Side-chain changes in a minibinder against a CaiF/GrlA family regulator

The target is a CaiF/GrlA family transcriptional regulator from Enterobacteriaceae, possibly one domain of the full protein. The site combines hydrophobic and aromatic patches on its helices with neighbouring loops.

Target sequence: MPERRRRIKRHFFCPECVQDMQARPLYIIVTFWGMRTGRLLTVEAVSREFHIPQRTAKNILYYIEHEGRNHIRSRRFIQNEPTTGRRRALRILDIQDPQEIPASSGAELDVLLEPVAPTAKL

Starting 80-residue minibinder: QEWRRSRAARRAIRRTRRLARVATRHIGRYSARQLRALARAYDRLMVRLIALALEGAEEVEREPEVRGFKRRLLRAARAQ

In silico complex, binder last:
Amino acid sequence: MPERRRRIKRHFFCPECVQDMQARPLYIIVTFWGMRTGRLLTVEAVSREFHIPQRTAKNILYYIEHEGRNHIRSRRFIQNEPTTGRRRALRILDIQDPQEIPASSGAELDVLLEPVAPTAKL
Amino acid sequence: QEWRRSRAARRAIRRTRRLARVATRHIGRYSARQLRALARAYDRLMVRLIALALEGAEEVEREPEVRGFKRRLLRAARAQ
């Protein structure tokens, strides 16, 4: 059973049904919340339930869908809302919970930072 | 404090700082295509950092060199 002090000092609220993993990366917590509750992950729901800004929730859903697809299977739905228009929603189908977060290469950044064409605007 | 122990989060923060510092120094020497690519690279770093360590993402976004960086890149790309 995790100690109580691991629940404090977070920039998000951890819903009760996922408090057993509150020390995990936030995107993992959100994914399990979706699986355990059966609810669709929307920006609005994640923002409301985790007490985080909608921009933050949007970034987390993007990460789950794209960067996390090697260990999280999801299906995207488009919901039409009368006041907000088309809204993305994810249903979580499966997760193979990694113990270590995959590393990304830094060499690509070095290439991007080399200016190869001075400003062409004249 | 817990995110400071994550090697992945620390690396993402260092890369974010480096991206902002170097790209700002050379901002007039990039094409519009390069500026947009740098903005996408920034987005990927922030998405990863938010997913790994929300507190760390919020801290780095407030740093002087990083604050407003994406907006400066996109403004520069439009000016071309």
């Amino acid at each position: 059973m995790p100690e109580r002090r691991r629940r404090i000092k977070r920039h998000f609220f951890c819903p009760e049904c996922v408090q057993d993993m509150q020390a995990r990366p936030l995107y993992i917590i959100v994914t399990f919340w979706g699986m355990r509750t059966g609810r669709l992950l929307t920006v609005e729901a994640v923002s409301r339930e985790f007490h985080i800004p909608q921009r933050t929730a949007k970034n987390i859903l993007y990460y789950i869908e794209h960067e996390g697809r090697n260990h999280i299977r999801s299906r995207r739905f488009i919901q039409n809302e009368p006041t907000t228009g088309r809204r993305r929603a994810l249903r979580i189908l499966d997760i193979q919970d990694p113990q270590e977060i995959p590393a990304s290469s830094g060499a690509e950044l070095d290439v991007l930072l080399e200016p190869v064409a001075p400003t062409a605007k004249l | 404090q817990e995110w400071r122990r994550s090697r992945a989060a620390r690396r993402a923060i260092r890369r974010t700082r480096r991206l902002a510092r170097v790209a700002t120094r050379h901002i007039g020497r990039y094409s519009a295509r390069q500026l947009r690519a740098l903005a996408r690279a920034y987005d990927r770093l922030m998405v990863r950092l938010i997913a790994l360590a929300l507190e760390g993402a919020e801290e780095v976004e407030r740093e002087p060199e990083v604050r407003g960086f994406k907006r400066r890149l996109l403004r520069a790309a439009r000016a071309q």

At the start, the binder's first helix lies against target Leu109 and Leu113, its second reaches target Tyr27 and Tyr63, and its third meets target His11. All structures and outcomes here are computed predictions, not measurements. Every mutation is in the binder, and each mutant is built from and compared with the incumbent, the best design so far.

1. Q: Is p.Val47Ile a neutral change for binding? A: No, it is predicted to be beneficial, and the mutant becomes the incumbent. In the second helix, Val47 rests against target Asn59 and Tyr63. Isoleucine keeps both and adds target Tyr62, suggesting that its extra carbon fills space beside the aromatic rings.

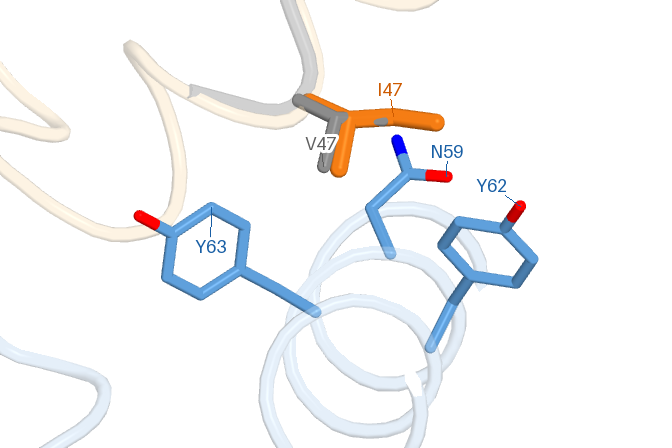
Close-up of p.Val47Ile, with the old side chain gray, the new one orange, and target Asn59, Tyr62 and Tyr63 blue. Dashes in these pictures mark polar contacts in a single prediction; a bond that most other predictions lack is treated as absent in the text.

2. Q: Does the p.Leu54Asn mutant gain or lose affinity? A: It loses a great deal of predicted affinity, so the incumbent stays. Leu54, in the third helix, nestles among target His11, Leu26 and Thr56. A polar amide probably suits that patch poorly, but the mutant cannot be placed reliably, so its contacts are unknown.

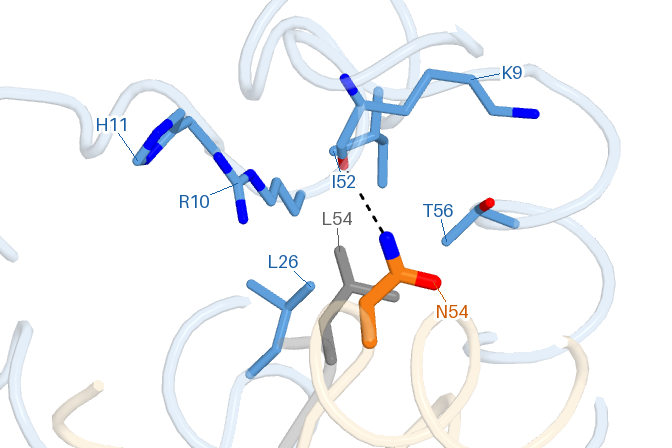
The p.Leu54Asn site, with target residues including His11, Leu26 and Thr56.

3. Q: True or false: combining p.Glu2Leu, p.Arg15Ser, p.Tyr30Leu and p.Ile50Gly boosts affinity? A: False; modelled affinity goes down, and the set is dropped. Leu2 only grazes target Ala23, and Ser15 lacks arginine's hydrogen bonds to target Ser104. Loop residue 30 trades its hold on target Leu113 and Pro115 for Val116, while Gly50 has no side chain to lay against target Asn59 and Ile60. Any of these losses could contribute.

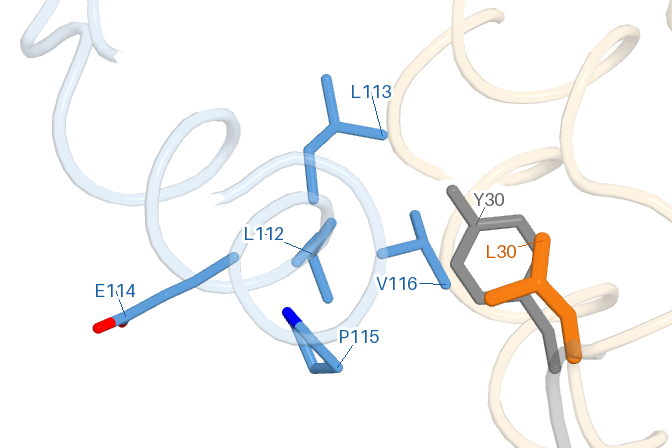
The p.Tyr30Leu mutation beside target Leu112 through Val116.

4. Q: Does p.Arg48Leu improve binding? A: No, it is predicted to be roughly neutral and is not kept. Arg48, in the second helix, hydrogen-bonds to target Tyr63 and the Pro102 backbone. Leucine loses those bonds but still leans on the tyrosine, which appears sufficient in this design.

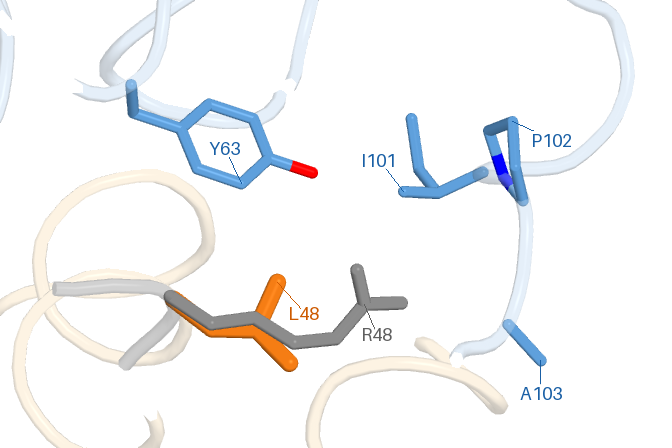
The p.Arg48Leu mutation with target Tyr63, Ile101, Pro102 and Ala103.

5. Q: Is p.Val22Asn neutral as far as binding goes? A: No, it is computed to be detrimental, and valine stays. This first-helix position loses its hydrophobic contact with target Leu113, and binder Arg29 and Gln34 let go of the adjoining target loop. New contacts from binder Arg48 and Glu55 apparently fail to compensate.

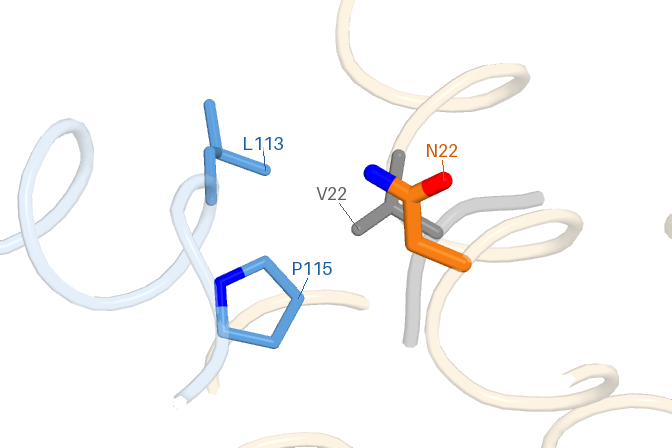
The p.Val22Asn mutation near target Leu113 and Pro115.

6. Q: Does p.Ala41Met bring a gain or a loss of affinity? A: A predicted gain, making this mutant the incumbent. From the second helix, Ala41 scarcely reaches target Leu112, whereas methionine lies against Glu108, Leu109 and Leu112. Its long, flexible side chain seems to fill a gap, outweighing the lost contact between binder Leu38 and target Leu113.

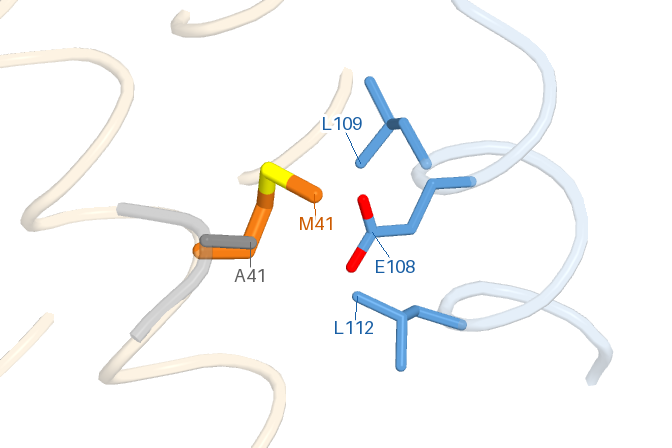
The p.Ala41Met mutation with target Glu108, Leu109 and Leu112.

7. Q: True or false: p.Gln1Gly with p.Glu59Asp raises affinity? A: False; predicted affinity stays level, and the incumbent remains. Neither the N-terminal residue nor position 59 in the third helix has a lasting target contact, before or after, which probably explains the result.

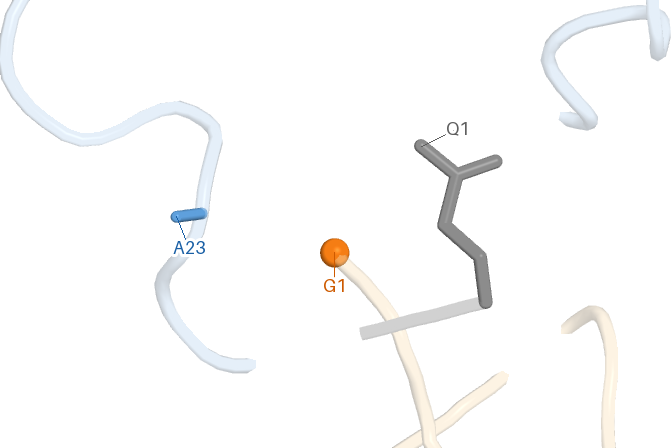
The p.Gln1Gly mutation near target Ala23, with the old binder laid onto the new pose.

8. Q: Do p.Arg11Gln and p.Leu52Thr together improve binding? A: Yes, in the prediction, and both are carried forward. Position 11 in the first helix only brushes target Ala103 and Ser104 either way. In the second helix, Thr52 keeps target Tyr27 and Ile101 and exchanges Pro25 for Tyr63, while binder Ile50 loses target Ile60. These contacts do not clearly explain the gain.

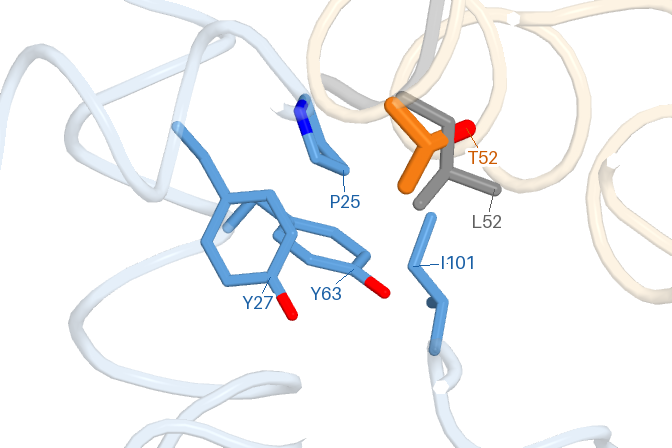
The p.Leu52Thr mutation among target Pro25, Tyr27, Tyr63 and Ile101.

9. Q: Is the combination of p.Glu2Arg, p.Trp3Tyr, p.Arg15Asp and p.Thr52Leu neutral? A: No, it is predicted to be highly beneficial and becomes the incumbent. In the N-terminal loop, Tyr3 settles against target Ile8, Arg10 and Ala23, where tryptophan had no stable contact; position 2 remains peripheral. Asp15 gives up the hydrogen bonds to target Ser104 but keeps Leu109, and the restored Leu52 touches target Tyr27 and Ile101. Binder Gln11, Arg18 and Ile50 also gain packing. The tyrosine is a plausible contributor, though no mutation is isolated here.

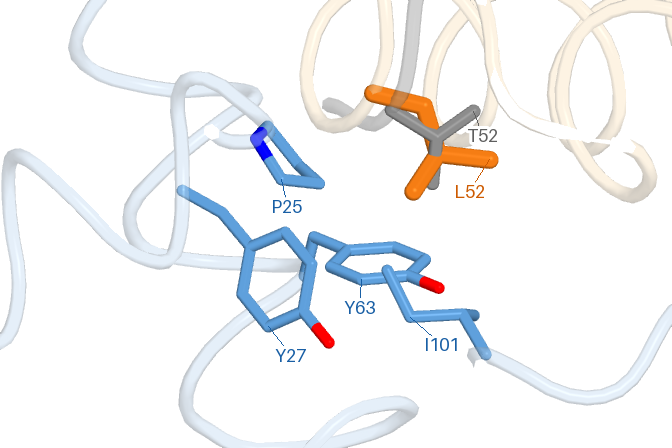
The p.Thr52Leu mutation among target Pro25, Tyr27, Tyr63 and Ile101.

10. Q: Does the p.Gln11Ser mutant gain or lose affinity? A: Its computed affinity falls sharply, so glutamine stays. In the incumbent, Gln11 sits against target Ala103, which serine seems too short to engage properly. Binder Tyr3 and Glu55 also lose target Ile8, and binder Arg48 loses a hydrogen bond to target Ser104.

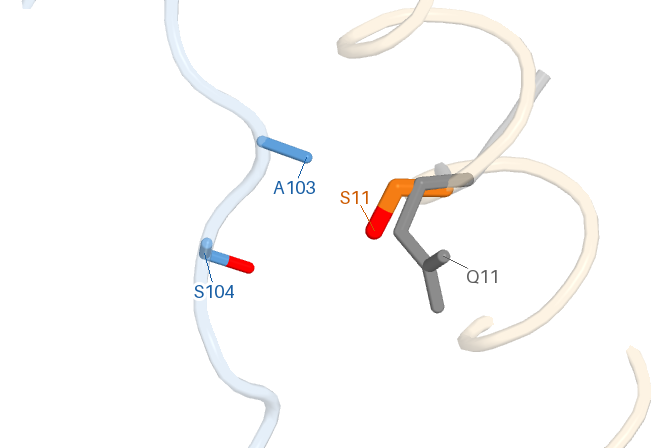
The p.Gln11Ser mutation beside target Ala103 and Ser104.

11. Q: True or false: p.Arg48Leu boosts the present incumbent's affinity? A: False; predicted affinity drops steeply, and arginine is retained. Leucine touches target Tyr63 and Ser104 but cannot make arginine's hydrogen bond to the serine. Binder Asp15 picks up such a bond, yet Tyr3 loses target Ile8 and Ala23, and binder Arg7 loses its salt bridge to target Glu100. This mutation was roughly neutral in mutant 4, so its cost appears to depend on the surrounding design.

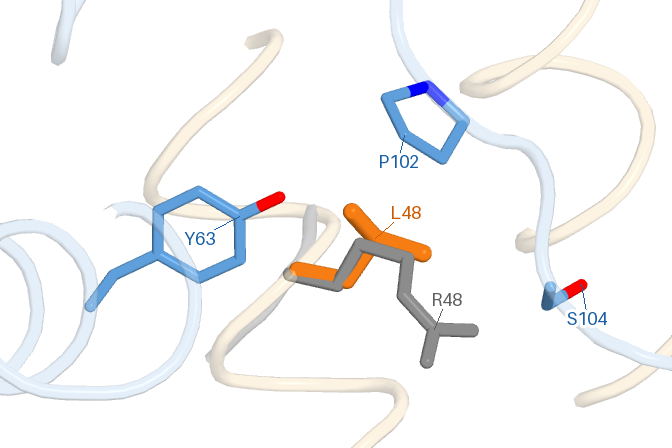
The p.Arg48Leu mutation with target Tyr63, Pro102 and Ser104.

12. Q: Does combining p.Tyr3Phe, p.Ala23Ser, p.Tyr30Gln and p.Leu38Ser improve binding? A: No, modelled binding is far worse, and the set is discarded. In the incumbent, Tyr3 meets target Ile8, Arg10 and Ala23, while binder Ala23, Tyr30 and Leu38 lie by target Leu112 or Leu113. Polar replacements may suit those leucines poorly, but no trustworthy arrangement of the complex emerges to check this.

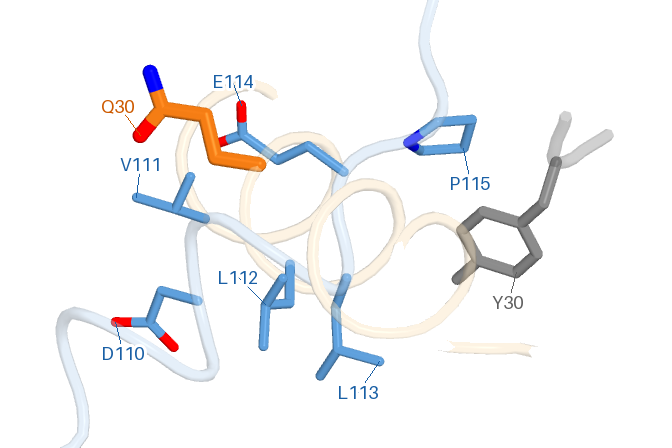
The p.Tyr30Gln mutation beside target Asp110 through Pro115, with the mutant laid onto the earlier design's pose.

13. Q: Is p.Leu38Gln with p.Leu54Phe a neutral change? A: No, the pair is predicted to be very detrimental and is dropped. In the second helix, Gln38 replaces hydrophobic contact with target Leu112 by a hydrogen bond to its backbone. Phe54 keeps leucine's partners, but neighbouring Glu55 loses its salt bridge to target Arg10. Either added polarity at 38 or added bulk at 54 could be responsible.

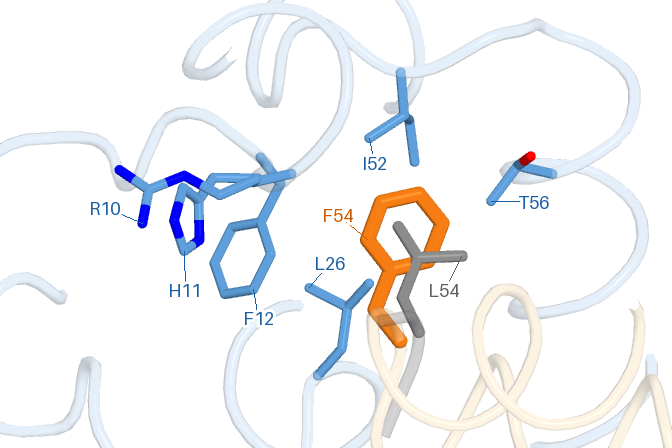
The p.Leu54Phe mutation with target residues including Arg10, His11, Leu26 and Thr56.

14. Q: Is affinity gained or lost with p.Ala8Gln and p.Ile47Ala? A: A large loss is expected, and the incumbent stands. In the first helix, Gln8 adds a hydrogen bond to the target's Ile101 backbone. However, Ala47 no longer reaches target Tyr63, and binder Tyr3 loses its packing. A need for bulk at 47 would agree with mutant 1, though either mutation may contribute.

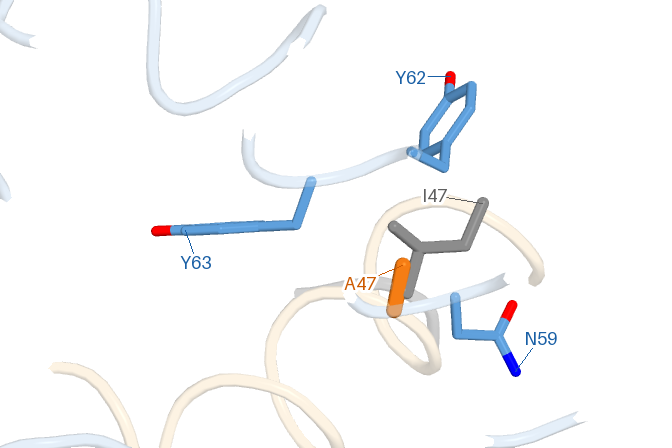
The p.Ile47Ala mutation facing target Asn59, Tyr62 and Tyr63.

15. Q: True or false: p.Arg7Tyr increases affinity? A: False; computed affinity goes far down, and arginine stays. Arg7, in the first helix, forms a salt bridge with target Glu100, whereas uncharged tyrosine merely skims target Ala103. Binder Tyr3 also loses its contacts, suggesting that the charge pair helps position the binder's N-terminal end.

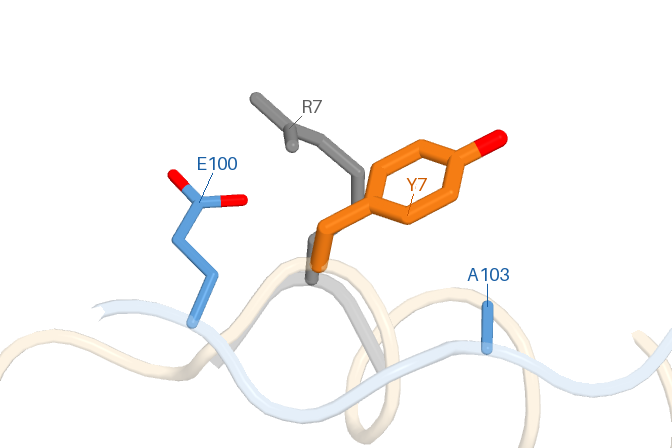
The p.Arg7Tyr mutation near target Glu100 and Ala103.

16. Q: Do p.Thr16Leu, p.Leu19Ile, p.Leu52His and p.Leu54Asn together improve binding? A: No, they make predicted binding much worse, and none is kept. Position 16 stays off the interface, Ile19 retains target Leu109, and His52 adds hydrogen bonds. Asn54 bonds to the target's His11 backbone but gives up leucine's packing, and binder Ile50 loses target Asn59 and Ile60. Together with mutant 2, this suggests that polar contacts are a poor substitute for Leu54.

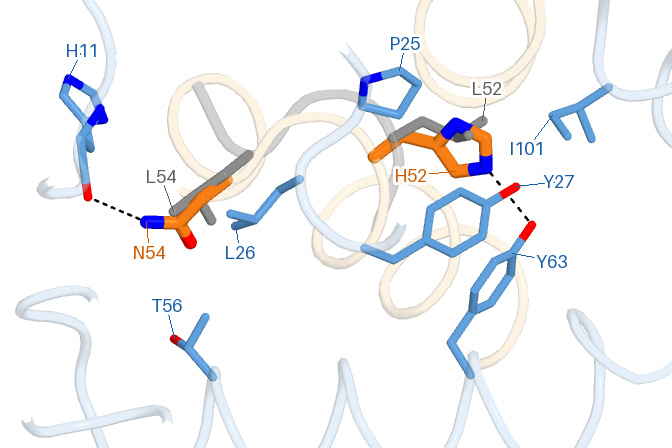
The p.Leu52His and p.Leu54Asn mutations with target residues including His11, Leu26, Tyr27 and Tyr63.

17. Q: Are p.Tyr3Glu and p.Arg29Trp neutral as a pair? A: No, they are modelled as strongly detrimental, leaving the incumbent in place. Glu3 exchanges the aromatic ring's packing for a salt bridge to target Lys9, and binder Glu55 loses target Ile8 and Arg10. Loop residue 29 shifts from target Pro115 to Pro118. The cost could arise in either loop.

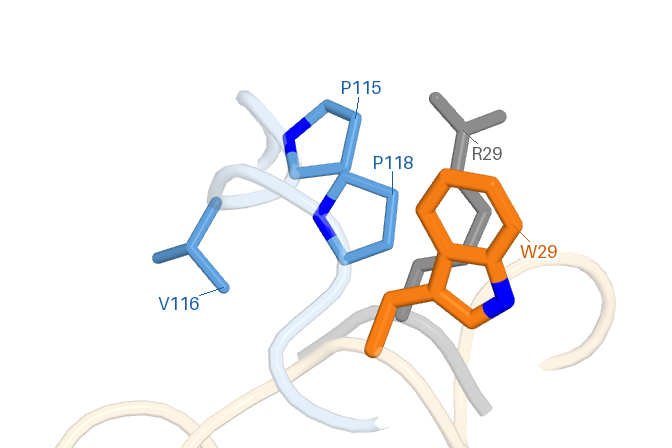
The p.Arg29Trp mutation beside target Pro115, Val116 and Pro118.

18. Q: Does a mutant with p.Gln34Glu, p.Leu38Ile, p.Met41Leu and p.Gly56Val gain or lose affinity? A: It is predicted to lose heavily and is set aside. Glu34 drops the hydrogen bond to the target's Glu114 backbone, and Ile38 hardly reaches target Leu112. Leu41 swaps target Glu108 for Leu109, while binder Val56 makes no lasting contact. Binder Tyr3 also comes loose, so the cause may be spread across the interface.

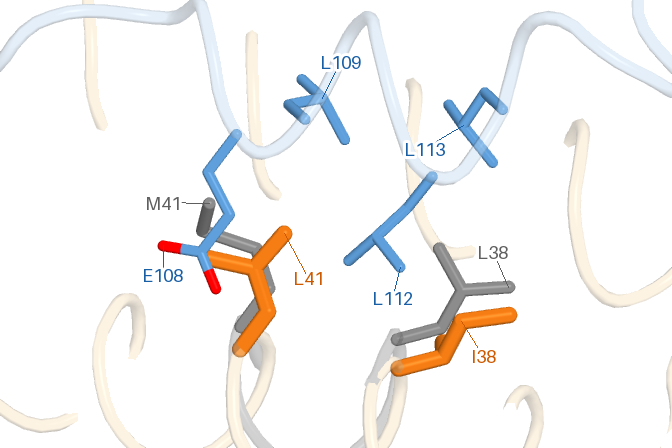
The p.Met41Leu and p.Leu38Ile mutations with target Glu108, Leu109, Leu112 and Leu113.

The best design overall is mutant 9, with a confidently modelled interface and far better predicted binding than the start. It carries p.Glu2Arg, p.Trp3Tyr, p.Arg11Gln, p.Arg15Asp, p.Ala41Met and p.Val47Ile.

Final sequence: QRYRRSRAARQAIRDTRRLARVATRHIGRYSARQLRALARMYDRLMIRLIALALEGAEEVEREPEVRGFKRRLLRAARAQ

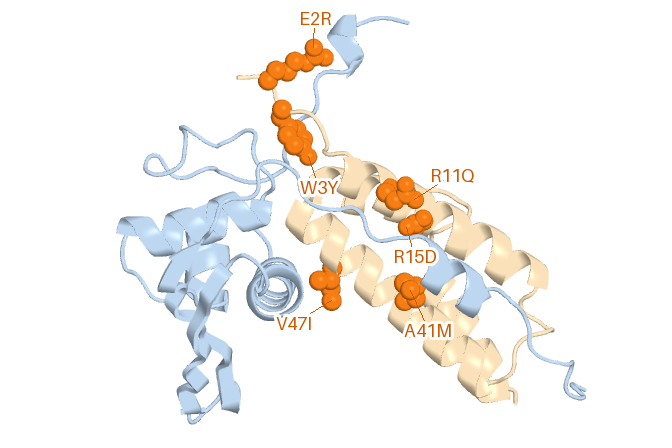
The whole final complex, with the target pale blue, the binder pale orange, and side chains that differ from the start as orange spheres.

The predictions favor a binder that covers this target's hydrophobic patches with nonpolar side chains of sufficient reach. Single mutations support Ile47 against target Tyr62 and Tyr63, Met41 against target Leu112, Val22 against target Leu113, and Leu54 among target His11, Leu26 and Thr56. Around these, they favor long polar side chains: Arg7 for target Glu100, Gln11 for target Ala103 and, in the final design, Arg48 for target Tyr63 and Ser104.

Binder Tyr3, Tyr30, Leu38 and Ile50 also look worth keeping, although they change only alongside other positions. The predictions argue against asparagine at 22 or 54, shortening Gln11 to serine, and replacing Arg7 or Arg48 with an uncharged, hydrophobic residue. They also suggest avoiding changes that dislodge Tyr3, whose contacts weaken in many of the poorest mutants.